Interviewer: The target is a helix-turn-helix protein from Coprococcus catus, and the sequence shown may be one domain of it. We begin with two sequences.

Target: MNERRIELEGEIERMKQRLSYNIKRYRKLSRVSQQALADMCGLHRTYISDLENAKCNPTLSVMMVLADCLNVQLEDLLKE

Starting design, a 75-residue minibinder: MSEEEYEEEMKEILEEIRRQPELARAVVLQAKMTGMYRRARELVLEFIRENPGNPELVEGLRKALETIDRLIAEQ

This is the structural model for those sequences.
Amino acid sequence: MNERRIELEGEIERMKQRLSYNIKRYRKLSRVSQQALADMCGLHRTYISDLENAKCNPTLSVMMVLADCLNVQLEDLLKE
Amino acid sequence: MSEEEYEEEMKEILEEIRRQPELARAVVLQAKMTGMYRRARELVLEFIRENPGNPELVEGLRKALETIDRLIAEQ
């Protein structure tokens, strides 16, 4: 039994939710579609959709590219 | 999009930002999508002048302007 792993998995899920929330806020306020954001970042639209629904665990590289595309700091995407 | 349509949309975005100043950088993404950097800069500056008593808004929009100015210089 590994309670520490279960706790860490919970923290990962919370981080994925924060990422989802912040990506949606910036994108929607900017009036940019998921497809347009994907095109700007060189990502697939379905990947943007999965991120916004907290369905994937993105790599550090993807998070850095996304932050650059959104013109925010990576920290801004992870804030509560 | 026409310049008039762009101005109307940006004004709507700026009004939403007034209510959520932490999202001020959204104007940069909109400017990148449309390519309307100089007009975005003008509209943001005008909005700042219209809202002098809101320091969080002004700070956020000034940082957005720094990014817009850098993108203009890269043209």
């Amino acid at each position: 039994m590994n309670e520490r792993r279960i706790e860490l998995e919970g923290e990962i899920e919370r981080m994925k939710q924060r990422l989802s929330y912040n990506i949606k806020r910036y994108r929607k306020l900017s009036r940019v579609s998921q497809q347009a954001l994907a095109d700007m970042c060189g990502l697939h639209r379905t990947y943007i959709s999965d991120l916004e629904n907290a369905k994937c665990n993105p790599t550090l590289s993807v998070m850095m590219v996304l932050a650059d595309c959104l013109n925010v700091q990576l920290e801004d995407l992870l804030k509560e | 999009m026409s310049e008039e349509e762009y101005e109307e949309e940006m004004k709507e975005i700026l009004e939403e930002i007034r209510r959520q100043p932490e999202l001020a950088r959204a104007v940069v993404l909109q400017a990148k999508m449309t390519g309307m950097y100089r007009r975005a800069r003008e509209l943001v500056l005008e909005f700042i002048r219209e809202n002098p008593g809101n320091p969080e808004l002004v700070e956020g929009l000034r940082k957005a302007l720094e990014t817009i100015d850098r993108l203009i210089a890269e043209q």

Both the structures and the verdicts on binding discussed here come from computation; none of it has been measured.

The starting design is the first template. Step 1 makes three changes, E9F/E16T/L29F: two on the binder's helix 1 and one on its helix 2. How does it fare?

Designer: It is predicted to impair binding severely, so the template stays as it is. In the template, binder E9 rests against target R31, and binder E16 touches target L29 while forming a salt bridge with target R31. Binder L29 sits among target S30, V32 and M40. The model can't place the triple variant reliably, so there are no new contacts to read. One plausible reason is charge: F9 and T16 both remove a negative charge facing an arginine. The three changes come together, though, so none can be blamed alone.

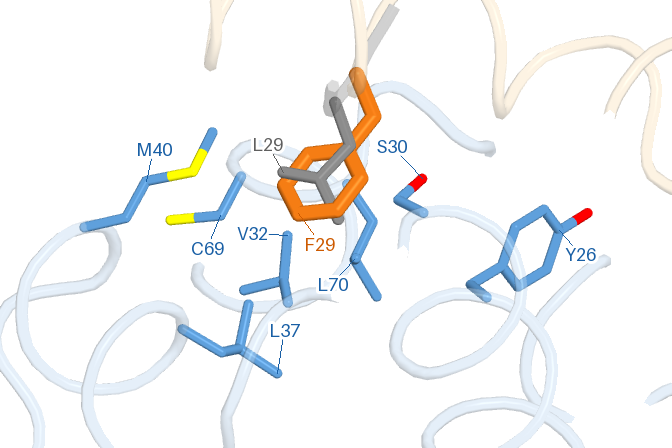
L29F in close-up, with the old side chain in gray, the new one in orange and target residues including S30, V32, L37 and M40 in blue. Here and below, any dashes link polar atoms that lie close in one sampled model; the text counts only contacts that most of the models share.

Interviewer: Step 2 returns to the unchanged starting design and tries V28W/L29I, neighbors on helix 2. What happens?

Designer: The calculation strongly disfavors this pair, and the template is kept. Binder V28 lies against target N71, a loop residue, while binder L29 covers target S30, V32 and M40. Once again the variant has no trustworthy placement. Tryptophan is far larger than valine, so crowding near N71 is a reasonable suspicion. Isoleucine is about as big and as greasy as leucine, so size and polarity say little about its part.

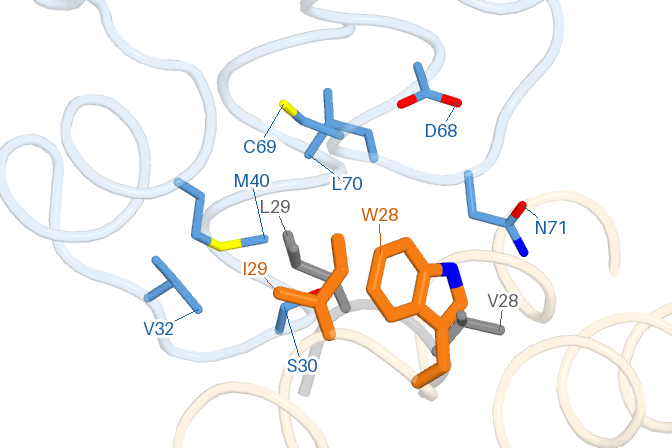
L29I and V28W in close-up, with target residues including S30, V32, M40 and N71.

Interviewer: Step 3 is a single change, R18K, near the end of helix 1. Does it matter?

Designer: Binding is predicted to stay about the same, and the template doesn't change. Neither R18 nor K18 has a lasting contact with the target, and both are positively charged, so a flat result is unsurprising. A few contacts shift elsewhere. Binder Q20 gains a hydrogen bond to target R25, the backbone of binder E22 gains one to target Y26, and binder K32 loses its hydrogen bond to target N71.

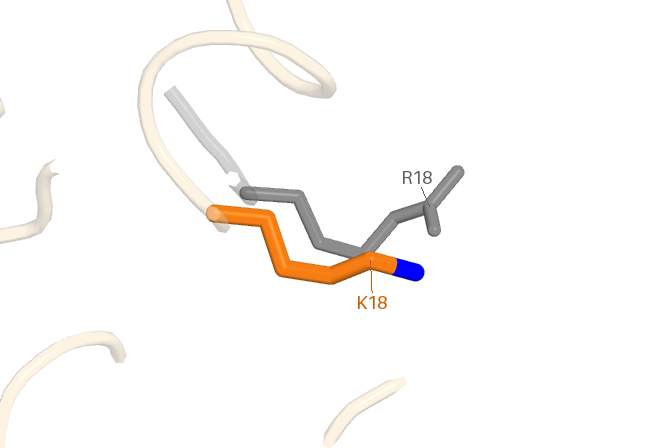
R18K in close-up, with no target residue close enough to be drawn.

Interviewer: Step 4 pairs Q30F/M33N, both on helix 2. What is the verdict?

Designer: The calculation neither favors nor disfavors it, and the template carries on unchanged. Q30 has only a loose brush with target S30, whereas F30 settles against S30 and R31. M33 touches target V32, and N33 touches both V32 and M40. Against those gains, binder I17 lets go of target L29, binder R25 of V72, and binder K32 of M40. The gains and losses may cancel, but the pair can't show what either change does alone.

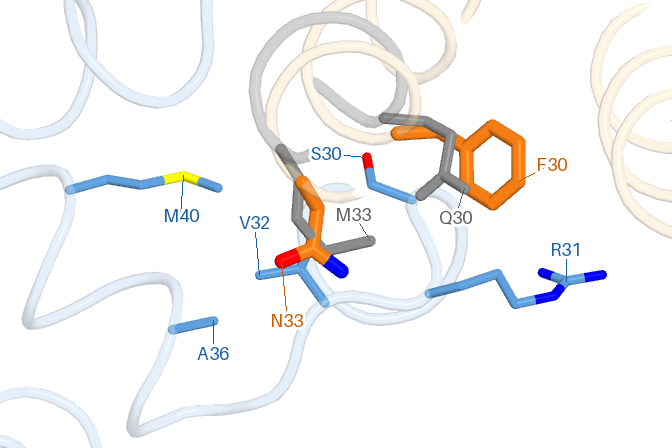
M33N and Q30F in close-up, with target residues S30, R31, V32, A36 and M40.

Interviewer: Step 5 combines I13Q/A26I/L29Y, one change on helix 1 and two on helix 2. How does that come out?

Designer: It is expected to hurt binding badly, and the template stands. Binder I13 touches target L29 and R31. Binder A26 sits close to target L29 and S30, and its backbone hydrogen-bonds to S30. Binder L29 covers S30, V32 and M40. With all three replaced, the prediction offers no dependable arrangement. Q13 puts a polar group where a greasy one met target L29, and I26 and Y29 are both bulkier than what they replace. Any of these could contribute, and the step doesn't separate them.

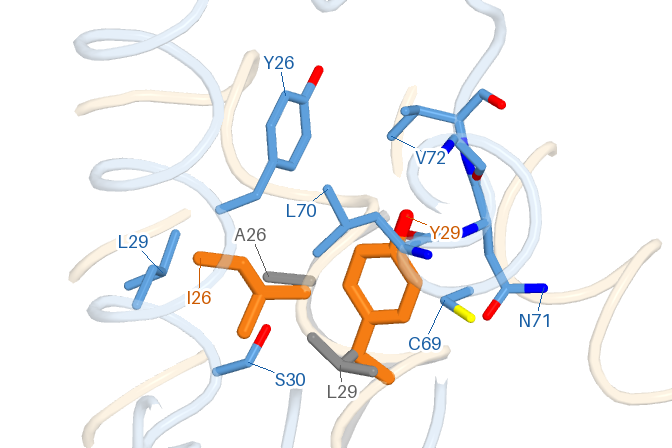
L29Y and A26I laid onto the earlier design's pose, with target residues including L29, S30, L70 and N71.

Interviewer: Step 6 tries E16N/I17F/L29M, again spanning helices 1 and 2. Better or worse?

Designer: Much worse, by prediction, and the template is retained. Binder E16 supplies a salt bridge to target R31 and touches target L29, which binder I17 also touches. Binder L29 has its usual neighbors, S30, V32 and M40. The variant's position on the target is too uncertain to interpret. Asparagine is polar but uncharged, so losing the charge pairing with R31 is a likely part of the problem. The contacts can't say how much F17 or M29 adds.

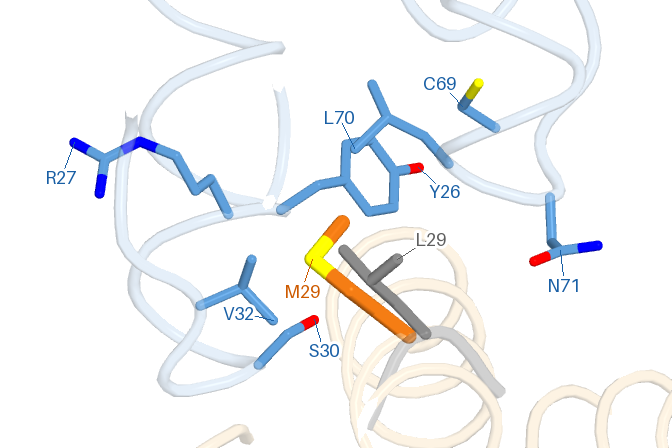
L29M laid onto the earlier design's pose, with target residues including S30, V32, L70 and N71.

Interviewer: Step 7 is one change, R25S, at the start of helix 2. What does it do?

Designer: It is predicted to improve binding, so the design with S25 becomes the template. The old side chain, binder R25, hydrogen-bonds to the backbone of target N71 and lies against V72. S25 instead hydrogen-bonds to the backbone of target L70 and touches N71. Binder I17 loses its contact with target L29 along the way. The inference is that a small polar side chain is enough to serve the backbone here, without a long charged one.

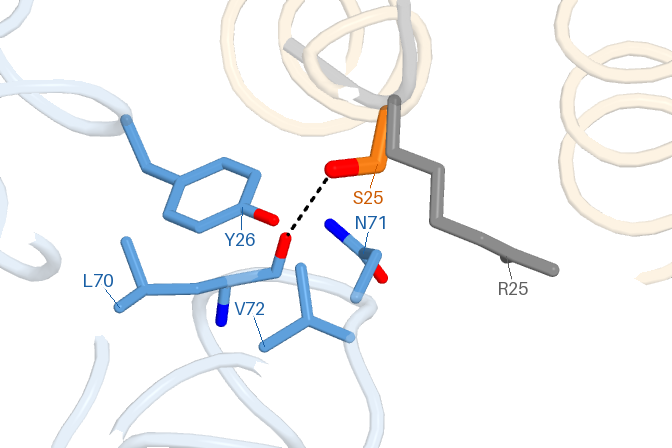
R25S in close-up, with target residues Y26, L70, N71 and V72.

Interviewer: Step 8 builds on that with Q20E/L23F, both in the loop between helices 1 and 2. And the result?

Designer: The calculation favors the pair, and both changes enter the template. Q20 hardly reaches target R25, while E20 forms a salt bridge with it. F23 keeps the neighbors L23 had: target R25, Y26 and L29. Elsewhere, binder E16 gains a salt bridge with target R25, binder E22 loses its own, and binder I13 moves off target L29. A new negative charge beside an arginine is an attractive explanation, but the two changes arrive together and share the credit.

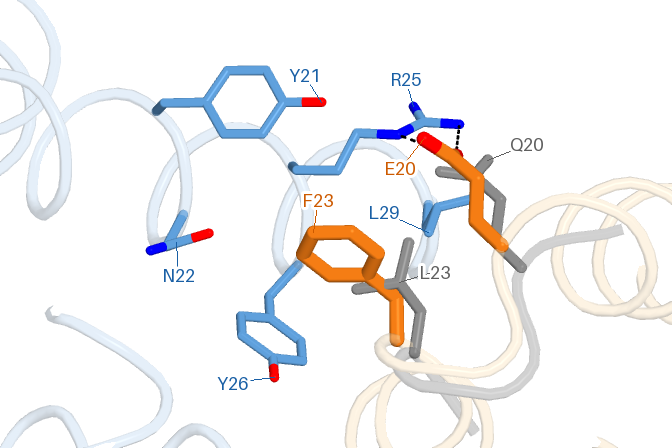
L23F and Q20E in close-up, with target residues Y21, N22, R25, Y26 and L29.

Interviewer: Step 9 revisits that loop position with F23K. Does the template change?

Designer: No, binding is expected to be about as before, and F23 stays. K23 touches the same three target residues as F23: R25, Y26 and L29. Lysine is long enough to cover that ground, which may be why the swap costs nothing visible. It also suggests that the aromatic ring isn't essential here.

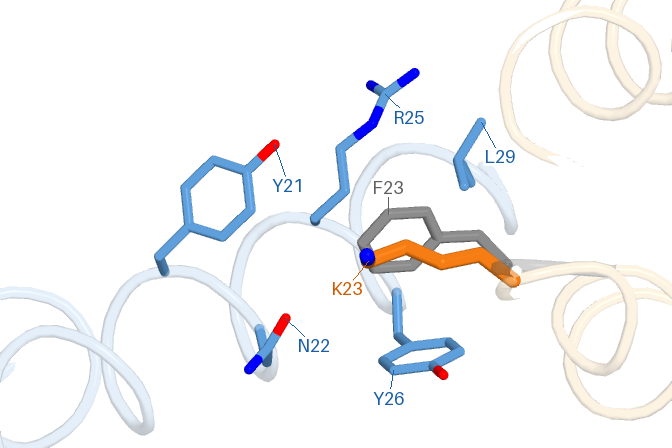
F23K in close-up, with target residues Y21, N22, R25, Y26 and L29.

Interviewer: Step 10 is E16Y/F23W, one change on helix 1 and one in the loop. What does the prediction say?

Designer: It is predicted to impair binding heavily, and the template is untouched. In the current template, binder E16 has salt bridges with target R25 and R31 and also touches target L29. F23 still covers R25, Y26 and L29. No reliable pose emerges for the double variant. Y16 has no negative charge to offer the two arginines, which probably matters. W23 is larger than F23, but its share of the loss is unknown.

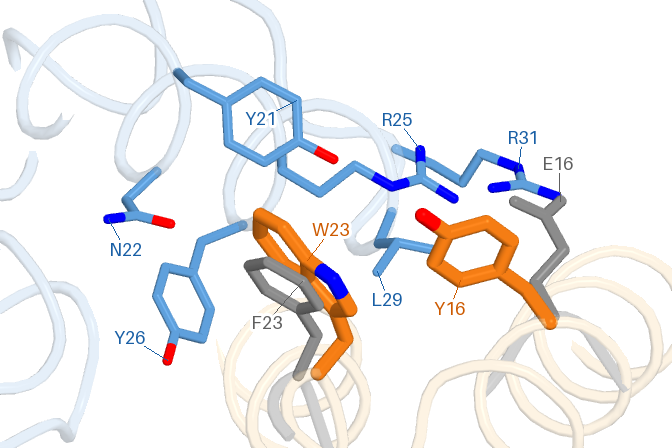
F23W and E16Y laid onto the earlier design's pose, with target residues including R25, Y26, L29 and R31.

Interviewer: Step 11 takes the same template and makes E20V/A26Y, in the loop and on helix 2. How does it do?

Designer: Very poorly: the calculation disfavors it by a wide margin, and the template holds. E20 has a salt bridge with target R25 that valine, being uncharged, can't make. A26 nestles against target L29 and S30 and gives S30 a backbone hydrogen bond. Tyrosine is much bigger than alanine and may not fit so close a spot. The model settles on no clear placement, so the two effects can't be told apart.

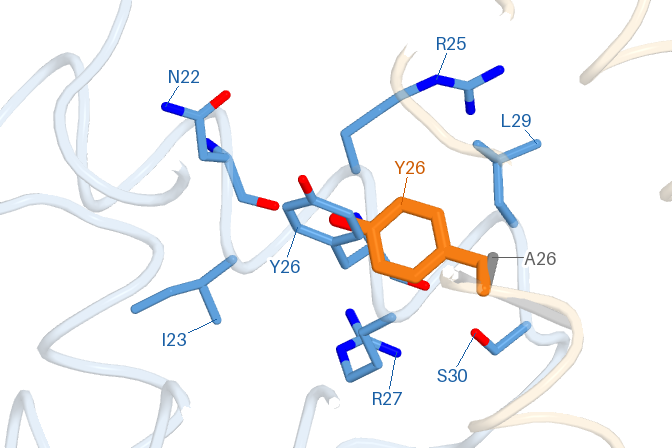
A26Y laid onto the earlier design's pose, with target residues including R25, Y26, L29 and S30.

Interviewer: Step 12 joins S25K/L29P on helix 2 with A64V on helix 4. What comes of it?

Designer: It is expected to hurt binding greatly, so none of the three is kept. Here the new contacts can be read. K25 makes a backbone hydrogen bond to target N71, touches V72 and forms a salt bridge with D76, in place of S25's link to the L70 backbone. P29 touches S30, L70 and N71 but gives up V32 and M40. Position 64 has no lasting target contact before or after. Binder E22 gains a salt bridge with target R25, while E16 and E20 both lose theirs, and E16 also leaves target L29. The lost greasy contacts and charge pairs may outweigh the new salt bridge, though the cause can't be assigned to one change.

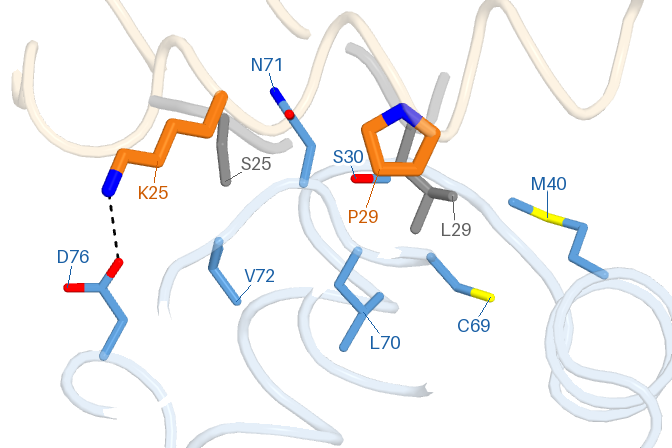
L29P and S25K in close-up, with target residues including S30, M40, L70, N71 and D76.

Interviewer: Step 13 tries E9R/V28P/L29F, on helices 1 and 2. Where does that leave us?

Designer: With the same template, because binding is predicted to be far weaker. Binder E9 touches target R31, V28 touches N71, and L29 covers S30, V32 and M40. The variant gets no pose worth reading. R9 would set a positive charge facing the positive R31, a likely source of repulsion. P28 and F29 are changed at the same time, so the blame remains shared.

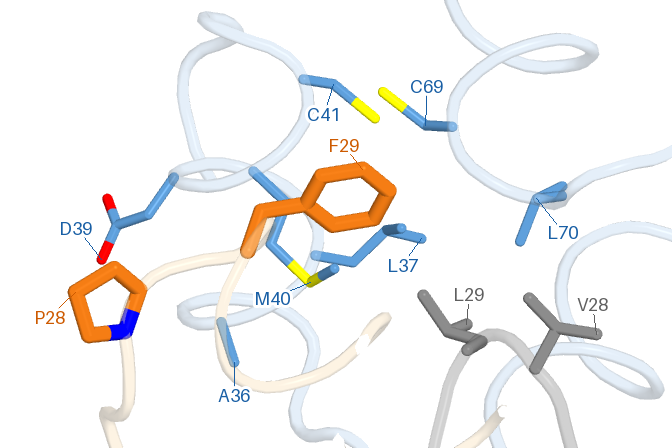
L29F and V28P laid onto the earlier design's pose, with target residues including A36, L37, M40 and L70.

Interviewer: Step 14 is a single change on helix 2, Q30R. What is its effect?

Designer: It is predicted to improve binding, and R30 joins the template. Q30 merely rests against target S30. R30's side chain hydrogen-bonds to the backbone of both S30 and R31 and also lies against R31. Because this change is made alone, the gain belongs to it. The likely reason is the added hydrogen bonding, which seems to outweigh having two arginines close together.

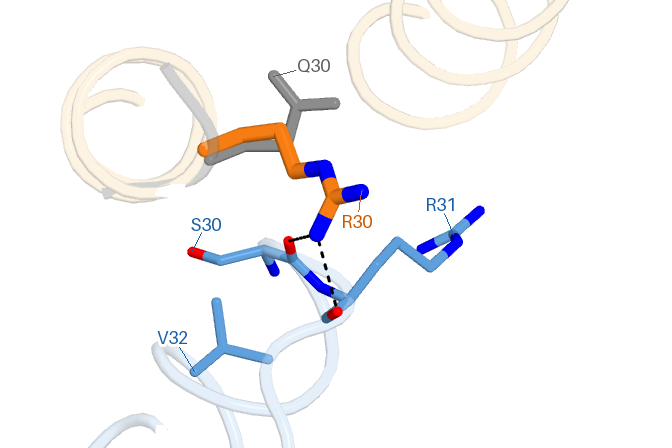
Q30R in close-up, with target residues S30, R31 and V32.

Interviewer: Step 15 is Y6I, early in helix 1. Any effect?

Designer: None to speak of: predicted binding is level with the template, which keeps Y6. Neither side chain holds a steady contact with the target. That fits the flat result, even though an aromatic residue with a polar group gives way to a purely greasy one.

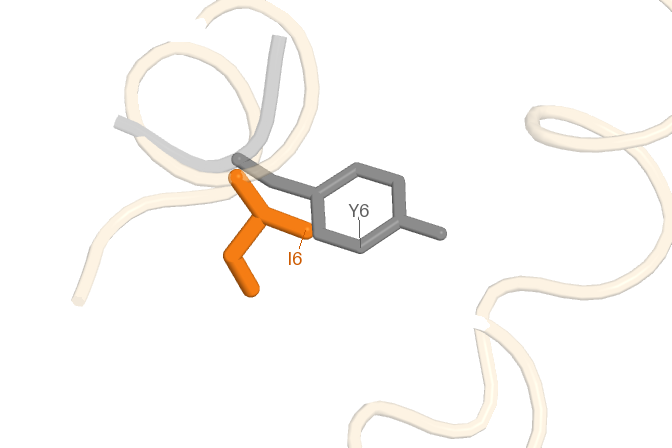
Y6I in close-up, with no target residue close enough to be drawn.

Interviewer: Step 16 moves to helix 4 with E56A. What does the calculation make of it?

Designer: It is indifferent, and E56 remains in the template. Position 56 has no lasting contact with the target as glutamate or as alanine. Removing a negative charge this far from the interface appears to change little.

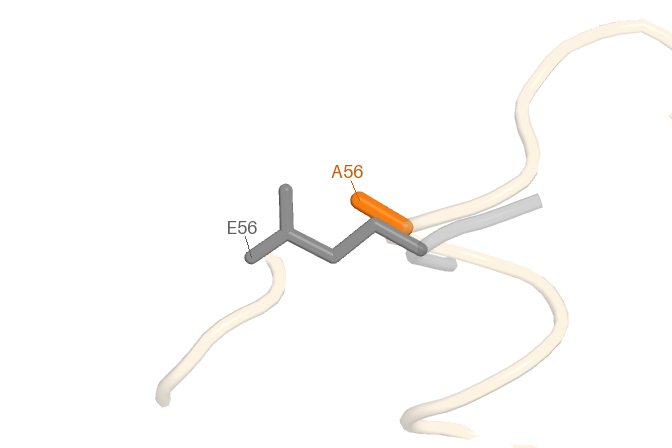
E56A in close-up, with no target residue close enough to be drawn.

Interviewer: Step 17 is K11R on helix 1. Same question.

Designer: Binding is expected to hold steady, and K11 stays. Both side chains are positively charged, and neither has a lasting contact with the target, so the contacts give no reason to expect a shift.

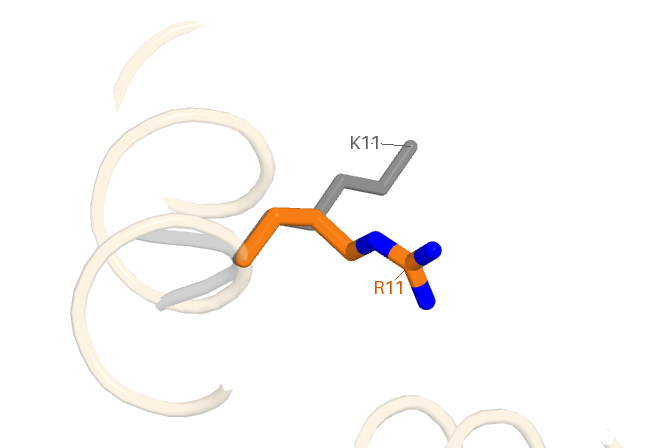
K11R in close-up, with no target residue close enough to be drawn.

Interviewer: Step 18 combines Y6I/R18K on helix 1 with M33Y on helix 2. How does the trio score against the template?

Designer: The calculation favors it, and all three changes are carried forward. Positions 6 and 18 still have no steady target contact. M33 touches target V32 and M40, and Y33 keeps both while adding A36. Elsewhere, binder E9 gains a salt bridge with target R31, and binder L29 reaches target L37. In exchange, E16 loses its salt bridge with target R25, the backbone of E22 loses its hydrogen bond to Y26, and R30 no longer lies against R31. Y6I and R18K each look neutral when tried alone, R18K on an earlier template. That points to the larger, aromatic Y33 as the probable source of the gain, though M33Y is never tested by itself.

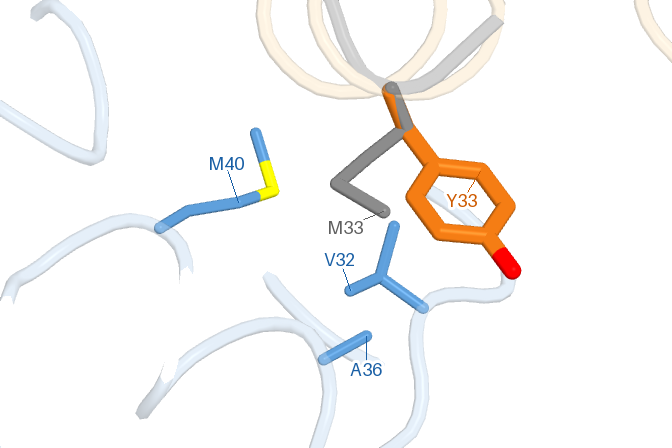
M33Y in close-up, with target residues V32, A36 and M40.

Interviewer: So which design ends up best, and how does it compare with the start?

Designer: The design from step 18 is the overall best, and it is predicted to bind far better than the starting design. It differs by Y6I, R18K, Q20E, L23F, R25S, Q30R and M33Y.

Final design: MSEEEIEEEMKEILEEIKREPEFASAVVLRAKYTGMYRRARELVLEFIRENPGNPELVEGLRKALETIDRLIAEQ

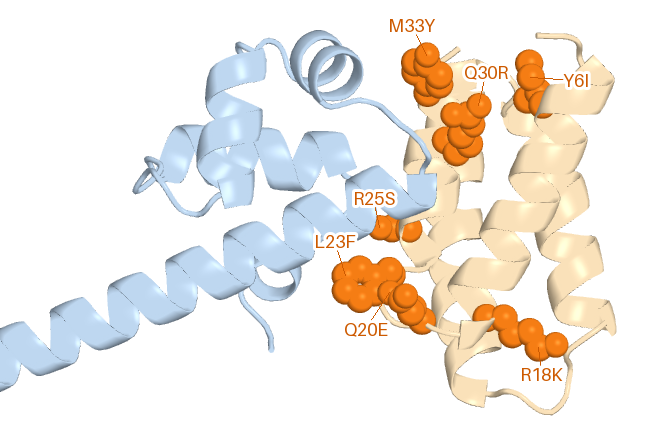
The whole final complex, with the target in pale blue, the binder in pale orange and the side chains that differ from the start as orange spheres.

Interviewer: What, then, does this target want from a binder?

Designer: The predictions favor negative charge on helix 1 and the loop after it, facing target R25 and R31. In the final model, binder E9, E12 and E16 pair with R31, and E20 pairs with R25. Every step that removes the charge at 9, 16 or 20 is predicted to do much worse, though always alongside other changes.

At the start of helix 2, they favor a small polar residue at 25. S25 reaches the backbone of target L70, and R25S earns its gain alone. Position 26 is best left as alanine, close to target L29 and S30, since both larger replacements appear in failing combinations. V28, beside target N71, also looks best kept, with the same doubt.

Binder L29 sits at the greasy center, touching target S30, V32, L37 and M40. Phenylalanine, isoleucine, tyrosine, methionine and proline all appear there only in combinations predicted to fail badly. Being greasy is therefore no guarantee of success, but no step tests the position alone.

Position 30 suits a long side chain that can hydrogen-bond to the target's backbone at S30 and R31, and arginine's benefit there is isolated. At 33, a large aromatic that covers V32, A36 and M40 seems to help, while asparagine, tried with Q30F, brings no gain. Position 23 is more tolerant: phenylalanine and lysine are predicted to do equally well, and tryptophan is seen only in a failing pair.

Changes at 6, 11, 18 and 56, away from the contacts, are predicted to do little by themselves. What the predictions advise against is stripping the acids that face the arginines, putting a positive charge at position 9, crowding position 26, and altering L29 without testing that change alone.